# Designing a nanobody against a Streptomyces glutaredoxin-like protein

The starting design is a 124-residue nanobody that rests all three of its binding loops (CDRs) on a glutaredoxin-like protein from Streptomyces. Every structure and binding effect described here is predicted by computation rather than measured.

Target sequence: MQGTLTMYSTTWCGYCRRLKSQLDREGISYVEINIEEDPQSAAFVEKANNGNQTVPTVLVVPPNGGENIVMTNPSLAQVKQALAI

Starting design: QVQLQESGGGLVQTGGSLRLSCKASGRTSSLLYMAWSRQAPGKQREFVASIFLVLGVPYYSGSVKGRFTVSRDNAKETVYLQMNDLKPEDSAVYYCAAARLPPKSDNLDSYEYWGRGTQVTVSS

Predicted structure:
Amino acid sequence: MQGTLTMYSTTWCGYCRRLKSQLDREGISYVEINIEEDPQSAAFVEKANNGNQTVPTVLVVPPNGGENIVMTNPSLAQVKQALAI
Amino acid sequence: QVQLQESGGGLVQTGGSLRLSCKASGRTSSLLYMAWSRQAPGKQREFVASIFLVLGVPYYSGSVKGRFTVSRDNAKETVYLQMNDLKPEDSAVYYCAAARLPPKSDNLDSYEYWGRGTQVTVSS
């Protein structure tokens, strides 16, 4: 079972664009959610980041049933490790 | 293979309260969202509330915000809908739904699993 990756972003997020570029270059699939347009996702990001809507925030559902992983502004290497790739 | 079973529906007077439950069973570890919707006769299915199972983050439709509370019990794989200050327009069949991928807020089309529903009737 492949893991899944969700990136929470905003339209004008430089770190988000960099991480997306890195993921795209390596062919790593993800779902992107713009928190400016999605109140529940904004609330999630806020709760994950001590009250701040810090982006990028990523959610990894790892393969084979491990615990879900939430990371704020992760490196590509951290994302790959969480996806077990 | 996720199965959802709603319970707790019934008849209640205007201003009353009711608590619905939705128990998830099967391969539940991949679920990220659970939600409540409702459908009254002759009307379209309507989003009521959802809970993002990561950190337990709720979201409510405007028509129920402040009156309804969604919550979860991870140990029992159960989500609840506490409905307070009920009105006749809240009468409907209430359905539980679940998703493995993050839906956009209030977008019922993203939910993959659905229960059979429980009837709530609010008398005036």

Numbering is sequential along each chain, not by an antibody scheme. CDR2 supplies most of the interface: binder F52, V54, L55 and V57 gather around F44 on a target helix, while binder S50 and the V57 backbone hydrogen-bond to target Q40. In CDR1, L32 lies against V61 on a target strand. In CDR3, P102 meets target I33, and S105 hydrogen-bonds to target D38 and the Q40 backbone.

Each design is made from, and compared with, the best so far, called the reference.

## 1. V54T

What does V54T do in CDR2?

Prediction: The design ranks lower. Valine rests against target F44, whereas threonine hydrogen-bonds to target N68, and binder L55 loses its packing against target K47. The two side chains have similar shapes, so the polar bond probably fails to repay the lost hydrophobic contact.

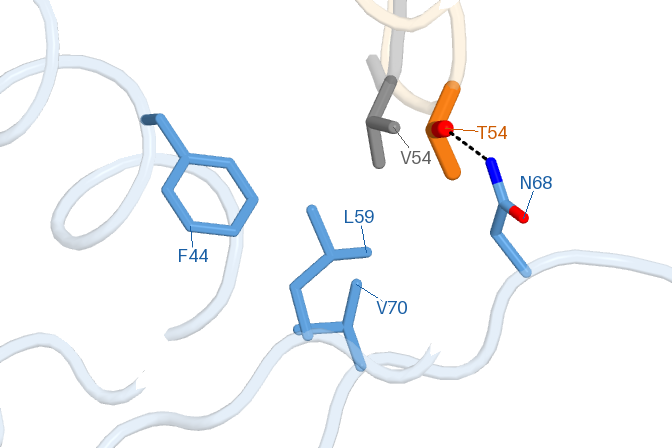
V54T beside target F44, L59, N68 and V70, with the old side chain gray, the new one orange and target residues blue. Dashes in these pictures mark polar contacts in a single prediction; a bond that most other predictions lack is treated as absent in the text.

## 2. L32R

How does L32R fare in CDR1?

Prediction: It ranks far lower. Leucine lies against target V61, but with arginine the nanobody cannot be placed reliably. A long, charged side chain seems ill suited to this nonpolar spot.

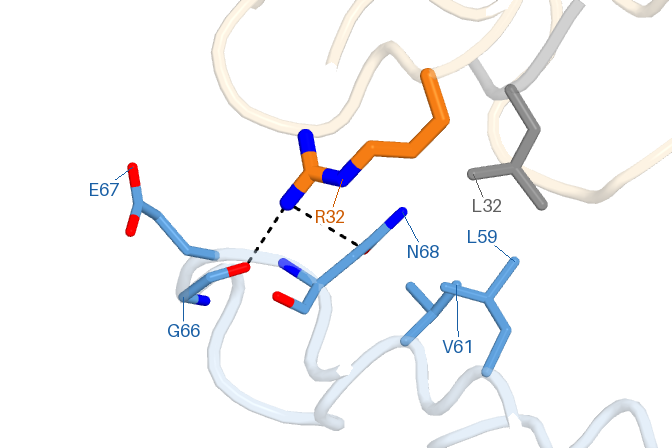
L32R with target L59, V61 and N68.

## 3. Y59A and S105K

What follows from Y59A in CDR2 with S105K in CDR3?

Prediction: The modelled interface deteriorates sharply, leaving no dependable binding arrangement. Alanine removes the ring that meets target P39 and Q40, and lysine removes the hydroxyl from a residue that hydrogen-bonds to target D38. Either loss could be responsible.

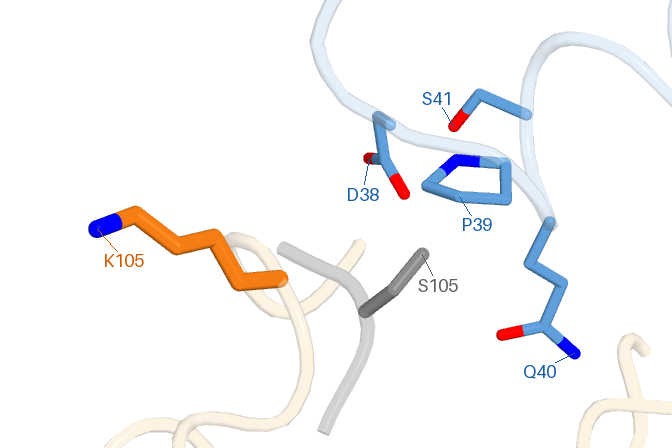
S105K laid onto the earlier design's pose, near target D38, P39, Q40 and S41.

## 4. F52I

What happens with F52I in CDR2?

Prediction: The design ranks far higher and becomes the reference. Phenylalanine contacts target F44 and L59, while isoleucine contacts target Q40 and F44. Binder Y59 leaves target P39, but binder R27 reaches target M1, and binder L101 reaches target T4 and V31. The smaller hydrophobic side chain may let the other loops settle closer.

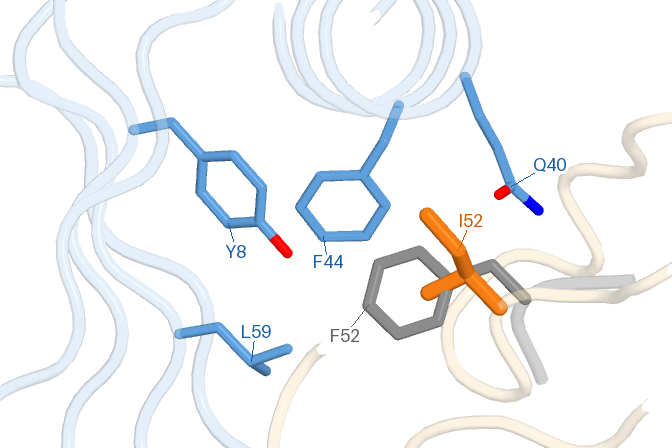
F52I among target Y8, Q40, F44 and L59.

## 5. Y33A

Where does Y33A in CDR1 rank?

Prediction: It ranks lower. Tyrosine grazes target Y8, I33, Q40 and S41, while alanine holds no lasting contact. Binder V57, Y59 and S105 gain contacts, but L101 loses its packing on target T4 and V31. The ring may help set the nanobody's angle despite its light touch.

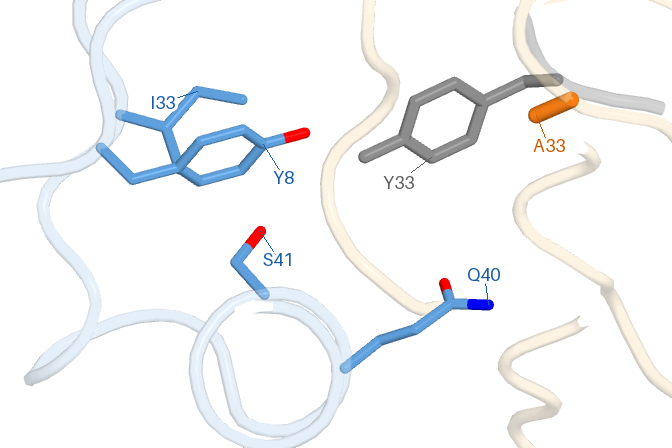
Y33A with target Y8, I33, Q40 and S41.

## 6. S30I and L32M

How do the CDR1 replacements S30I and L32M fare together?

Prediction: The pair ranks much lower. Isoleucine only brushes target M1 and V61, adding little to serine's light contact. Methionine keeps leucine's packing against target L59 but loses V61. That loss is a plausible cause, though neither replacement is tested alone.

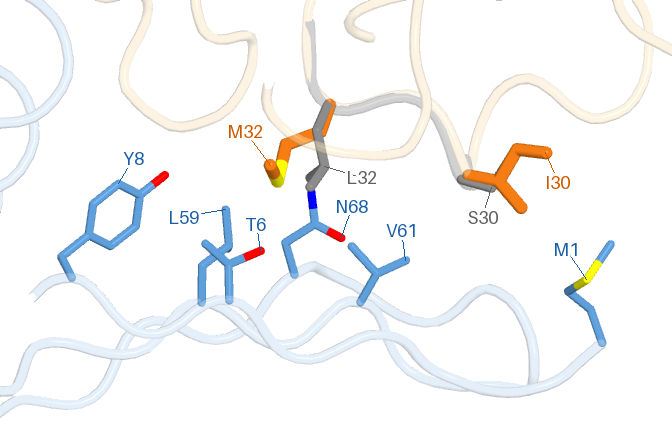
L32M and S30I near target M1, L59 and V61.

## 7. V54R

What is the effect of V54R in CDR2?

Prediction: The modelled interface deteriorates greatly. In the reference, valine nestles among target F44, L59 and N68; arginine yields no trustworthy placement. Its size and charge are probably hard to accommodate in this largely hydrophobic site.

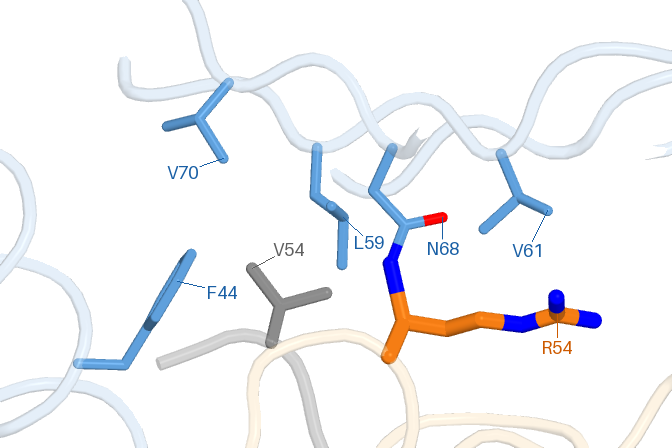
V54R among target F44, L59, V61, N68 and V70.

## 8. G56D and S105T

What comes of G56D in CDR2 with S105T in CDR3?

Prediction: The design ranks higher, and both replacements carry forward. Neither old residue holds a steady contact in the reference. Aspartate now lightly touches the oppositely charged target K47. Threonine hydrogen-bonds to target D38 and the Q40 backbone and packs against P39 and Q40, perhaps helped by its extra methyl group. Together these gains appear to outweigh the lost packing of binder R27 on target M1 and binder P102 on target V31.

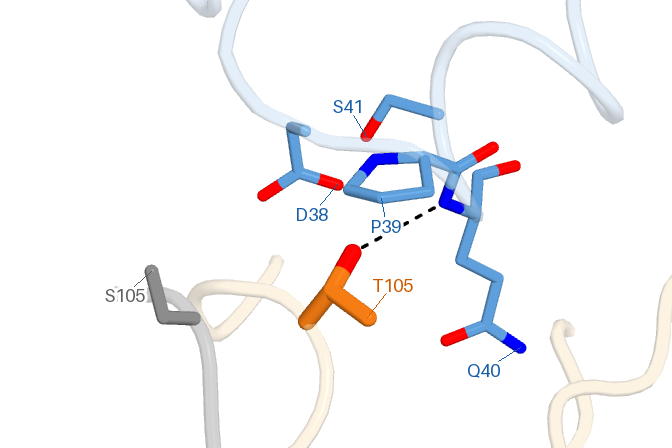
S105T beside target D38, P39, Q40 and S41.

## 9. L55M and V57Y

How does CDR2 respond to L55M and V57Y?

Prediction: The design ranks far lower and has no reliable pose. Leucine and valine together cover target A43, F44, K47 and A48, with backbone hydrogen bonds to target K47 and Q40. Longer or bulkier side chains may disturb this close fit along the helix.

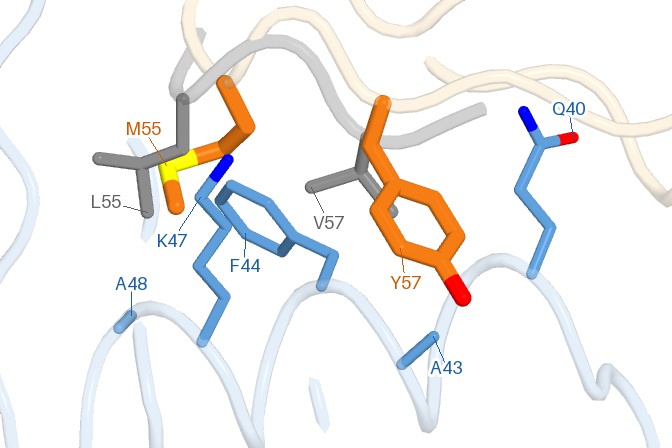
L55M and V57Y with target Q40, A43, F44, K47 and A48.

## 10. L32R and L55Y

What happens when L32R in CDR1 accompanies L55Y in CDR2?

Prediction: The modelled interface deteriorates severely. Binder L32 packs against target L59 and V61, and binder L55 against target F44, K47 and A48; with both replaced, the nanobody's position is uncertain. L32R alone has a similar effect in design 2, so this says little about tyrosine.

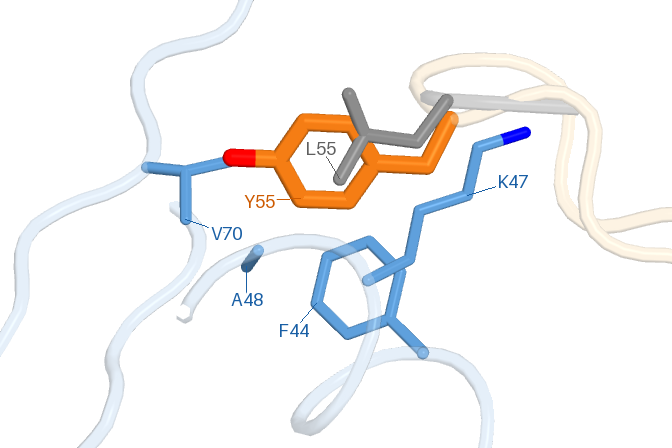
L55Y laid onto the earlier design's pose, near target F44, K47, A48 and V70.

## 11. D56W and T105K

Where does a design with D56W in CDR2 and T105K in CDR3 rank?

Prediction: It ranks lower. Tryptophan gains a backbone hydrogen bond to target K47, binder Y33 bonds to target Y8, and binder P102 regains target V31. Lysine, however, merely grazes target P39, giving up threonine's bonds to target D38 and Q40. That loss probably dominates, even though lysine's charge might seem to suit D38.

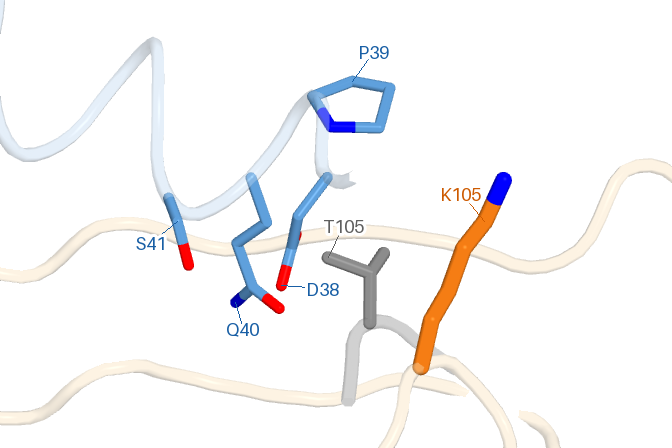
T105K beside target D38, P39, Q40 and S41.

## 12. L55A and L101V

What do L55A in CDR2 and L101V in CDR3 do together?

Prediction: The modelled interface deteriorates. Alanine keeps the contact with target F44 and the backbone bond to target K47, but loses leucine's packing against K47 and A48. Binder V101 sits more firmly on target V31 than leucine does, apparently without compensating.

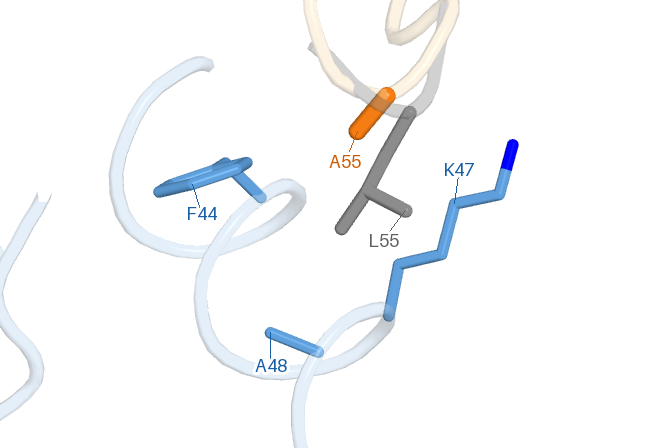
L55A with target F44, K47 and A48.

## 13. K104P

How does K104P fare in CDR3?

Prediction: It ranks lower. Both residues only skim target D38, so the contacts do not explain the result. Proline may constrain the loop unfavorably, or lysine's charge may be useful near the aspartate.

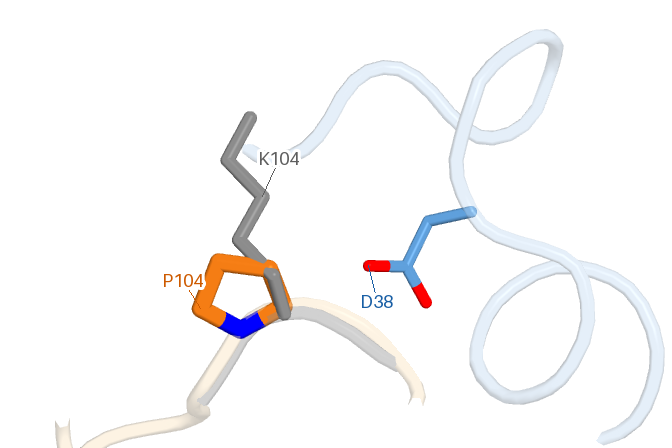
K104P beside target D38.

## 14. S29N and S30N

What is the effect of S29N and S30N in CDR1?

Prediction: The rank is about unchanged, and the reference stays. Binder position 29 still makes only glancing contacts, including target G65, while position 30 trades a light touch on target V61 for packing on target M1. This edge of the interface seems to tolerate modest polar changes.

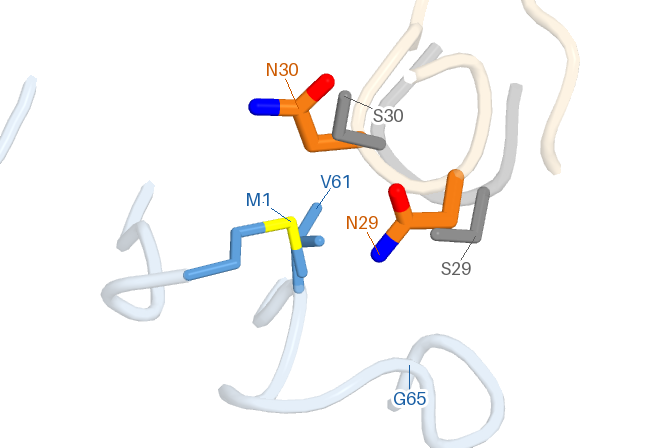
S29N and S30N near target M1, V61 and G65.

## 15. S30G and Y33D

What follows from S30G and Y33D in CDR1?

Prediction: The design ranks lower. Glycine brushes target V61 as serine does. Aspartate retains only a faint contact with target Q40, where tyrosine also reaches target Y8 and S41. As in design 5, losing the ring may be the cost, although glycine's flexibility could contribute.

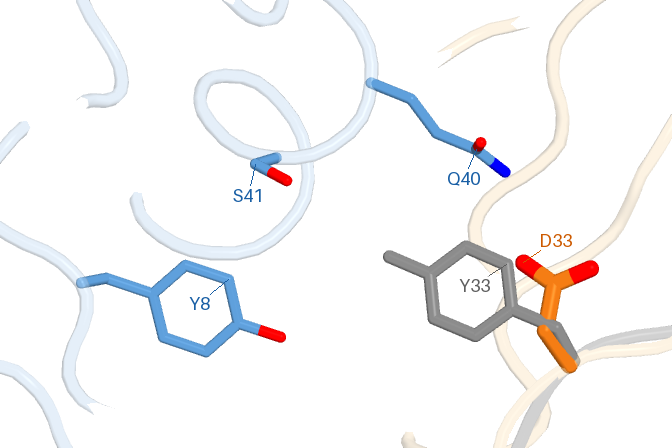
Y33D with target Y8, Q40 and S41.

## 16. L32I and I51E

How does L32I in CDR1 fare alongside I51E in CDR2?

Prediction: The modelled interface improves, making this the reference. Binder I32 keeps target V61 but gives up target L59, and position 51 hardly meets target Q40 before or after. Elsewhere, binder D56 gains a backbone hydrogen bond to target K47, and binder P102 packs against target V31. The benefit may come from a shift in the loops and cannot be assigned to either replacement.

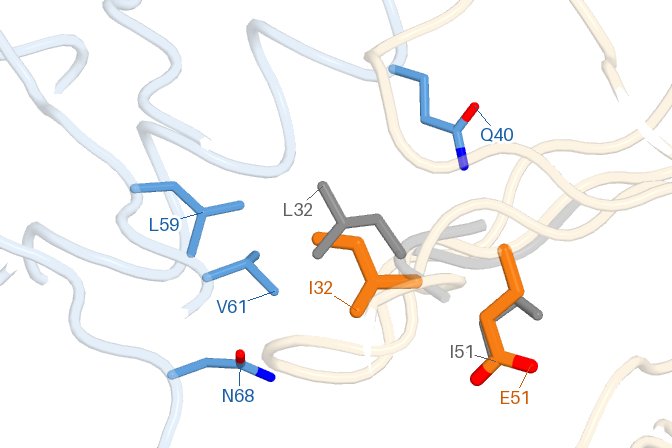
L32I and I51E with target Q40, L59, V61 and N68.

## 17. L55M and Y59R

What comes of L55M and Y59R in CDR2?

Prediction: The design ranks far lower. Methionine still covers target F44, K47 and A48, and arginine still meets target Q40, but the backbone bond from position 55 to K47 disappears. Binder V57 also loses target K47, and binder T105 its bonds to target D38. Similar local packing seems to conceal a wider misalignment.

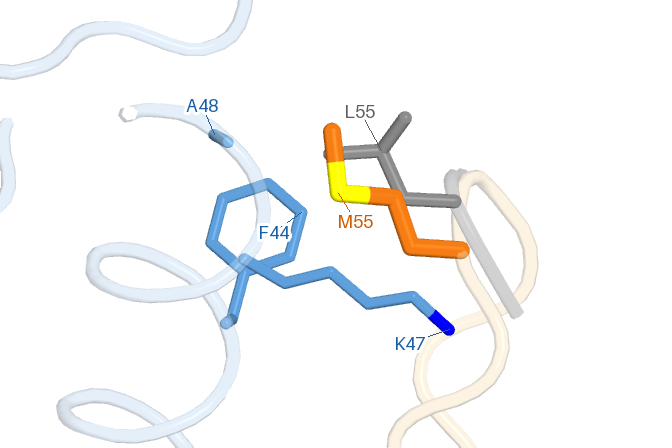
L55M beside target F44, K47 and A48.

## 18. I52T and V54A

How does CDR2 respond to I52T and V54A?

Prediction: The modelled interface deteriorates markedly. Both positions keep target F44, but threonine loses target Q40, and alanine loses target L59 and N68. Binder I32 leaves target V61, and binder L55 and D56 lose their backbone bonds to target K47. Despite new contacts from binder S29, Y33 and L55, the smaller side chains probably underfill the center.

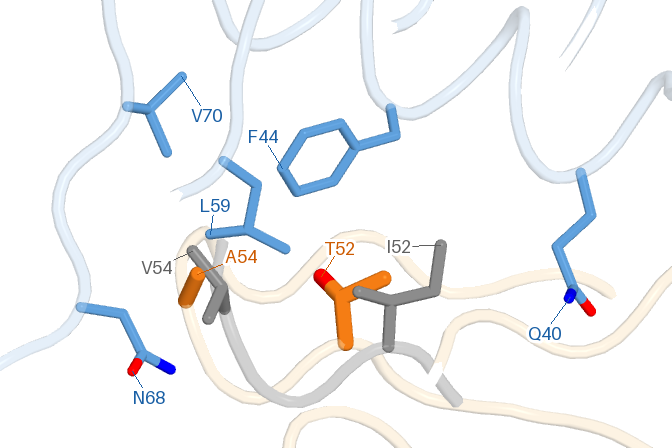
V54A and I52T among target Q40, F44, L59, N68 and V70.

## 19. S29Y and Y59K

Where does a design with S29Y in CDR1 and Y59K in CDR2 rank?

Prediction: It ranks much lower. The new tyrosine packs against target G65, which serine only grazes, and lysine maintains the contact with target Q40. Yet binder V57 loses target K47, and binder T105 its bonds to target D38. Design 17 shares these losses, suggesting that the ring of binder Y59 supports neighboring contacts.

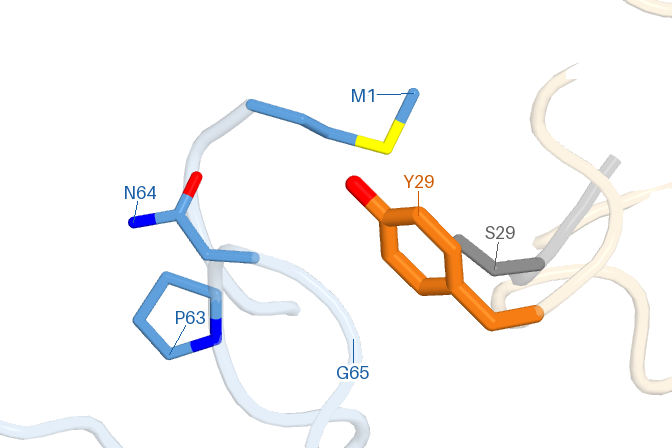
S29Y near target M1, P63, N64 and G65.

## The resulting design

Design 16 is the best overall, carrying L32I, I51E, F52I, G56D and S105T. It ranks far higher than the start, and its interface is predicted with confidence.

Final sequence: QVQLQESGGGLVQTGGSLRLSCKASGRTSSLIYMAWSRQAPGKQREFVASEILVLDVPYYSGSVKGRFTVSRDNAKETVYLQMNDLKPEDSAVYYCAAARLPPKTDNLDSYEYWGRGTQVTVSS

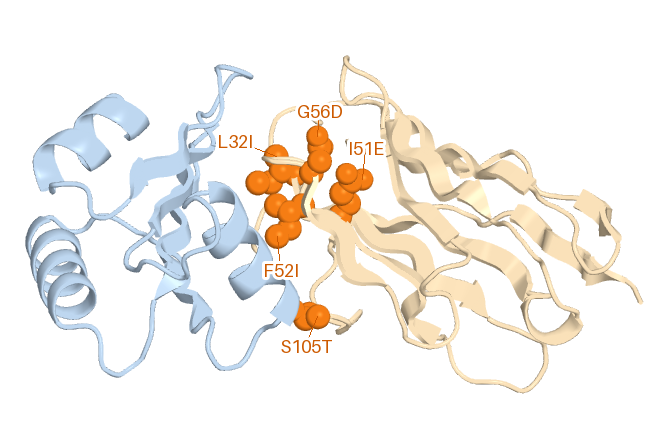
The whole final complex, with the target pale blue, the binder pale orange and side chains that differ from the start as orange spheres.

## What does this target want from a binder?

The predictions favor branched, nonpolar side chains around target F44, supplied by binder I52, V54, L55 and V57. The clearest evidence comes from single replacements: isoleucine ranks far above phenylalanine at 52, and valine above threonine or arginine at 54. Backbone hydrogen bonds from binder positions 55 to 57 tie this cluster to target K47 and Q40, with binder S50 also bonding to Q40.

On one flank, the predictions favor leucine or isoleucine at binder position 32 against target V61, while binder L101 and P102 cover the strands around target T4, T6, V31 and I33. At the start of the target helix, they favor a small hydrogen-bonding residue such as binder T105 beside target D38, with tyrosine retained at binder positions 33 and 59. Support for Y59, T105, D56, I32 and E51 comes only from paired replacements, as does that for L55 and V57.

The changes to avoid are arginine at binder positions 32 or 54, proline at 104 and loss of the ring at 33. Paired designs also caution against long, positively charged residues at 59 or 105, and against shrinking or enlarging the final CDR2 cluster. Across these predictions, a new contact at the edge seldom makes up for disturbing the fit along the target helix.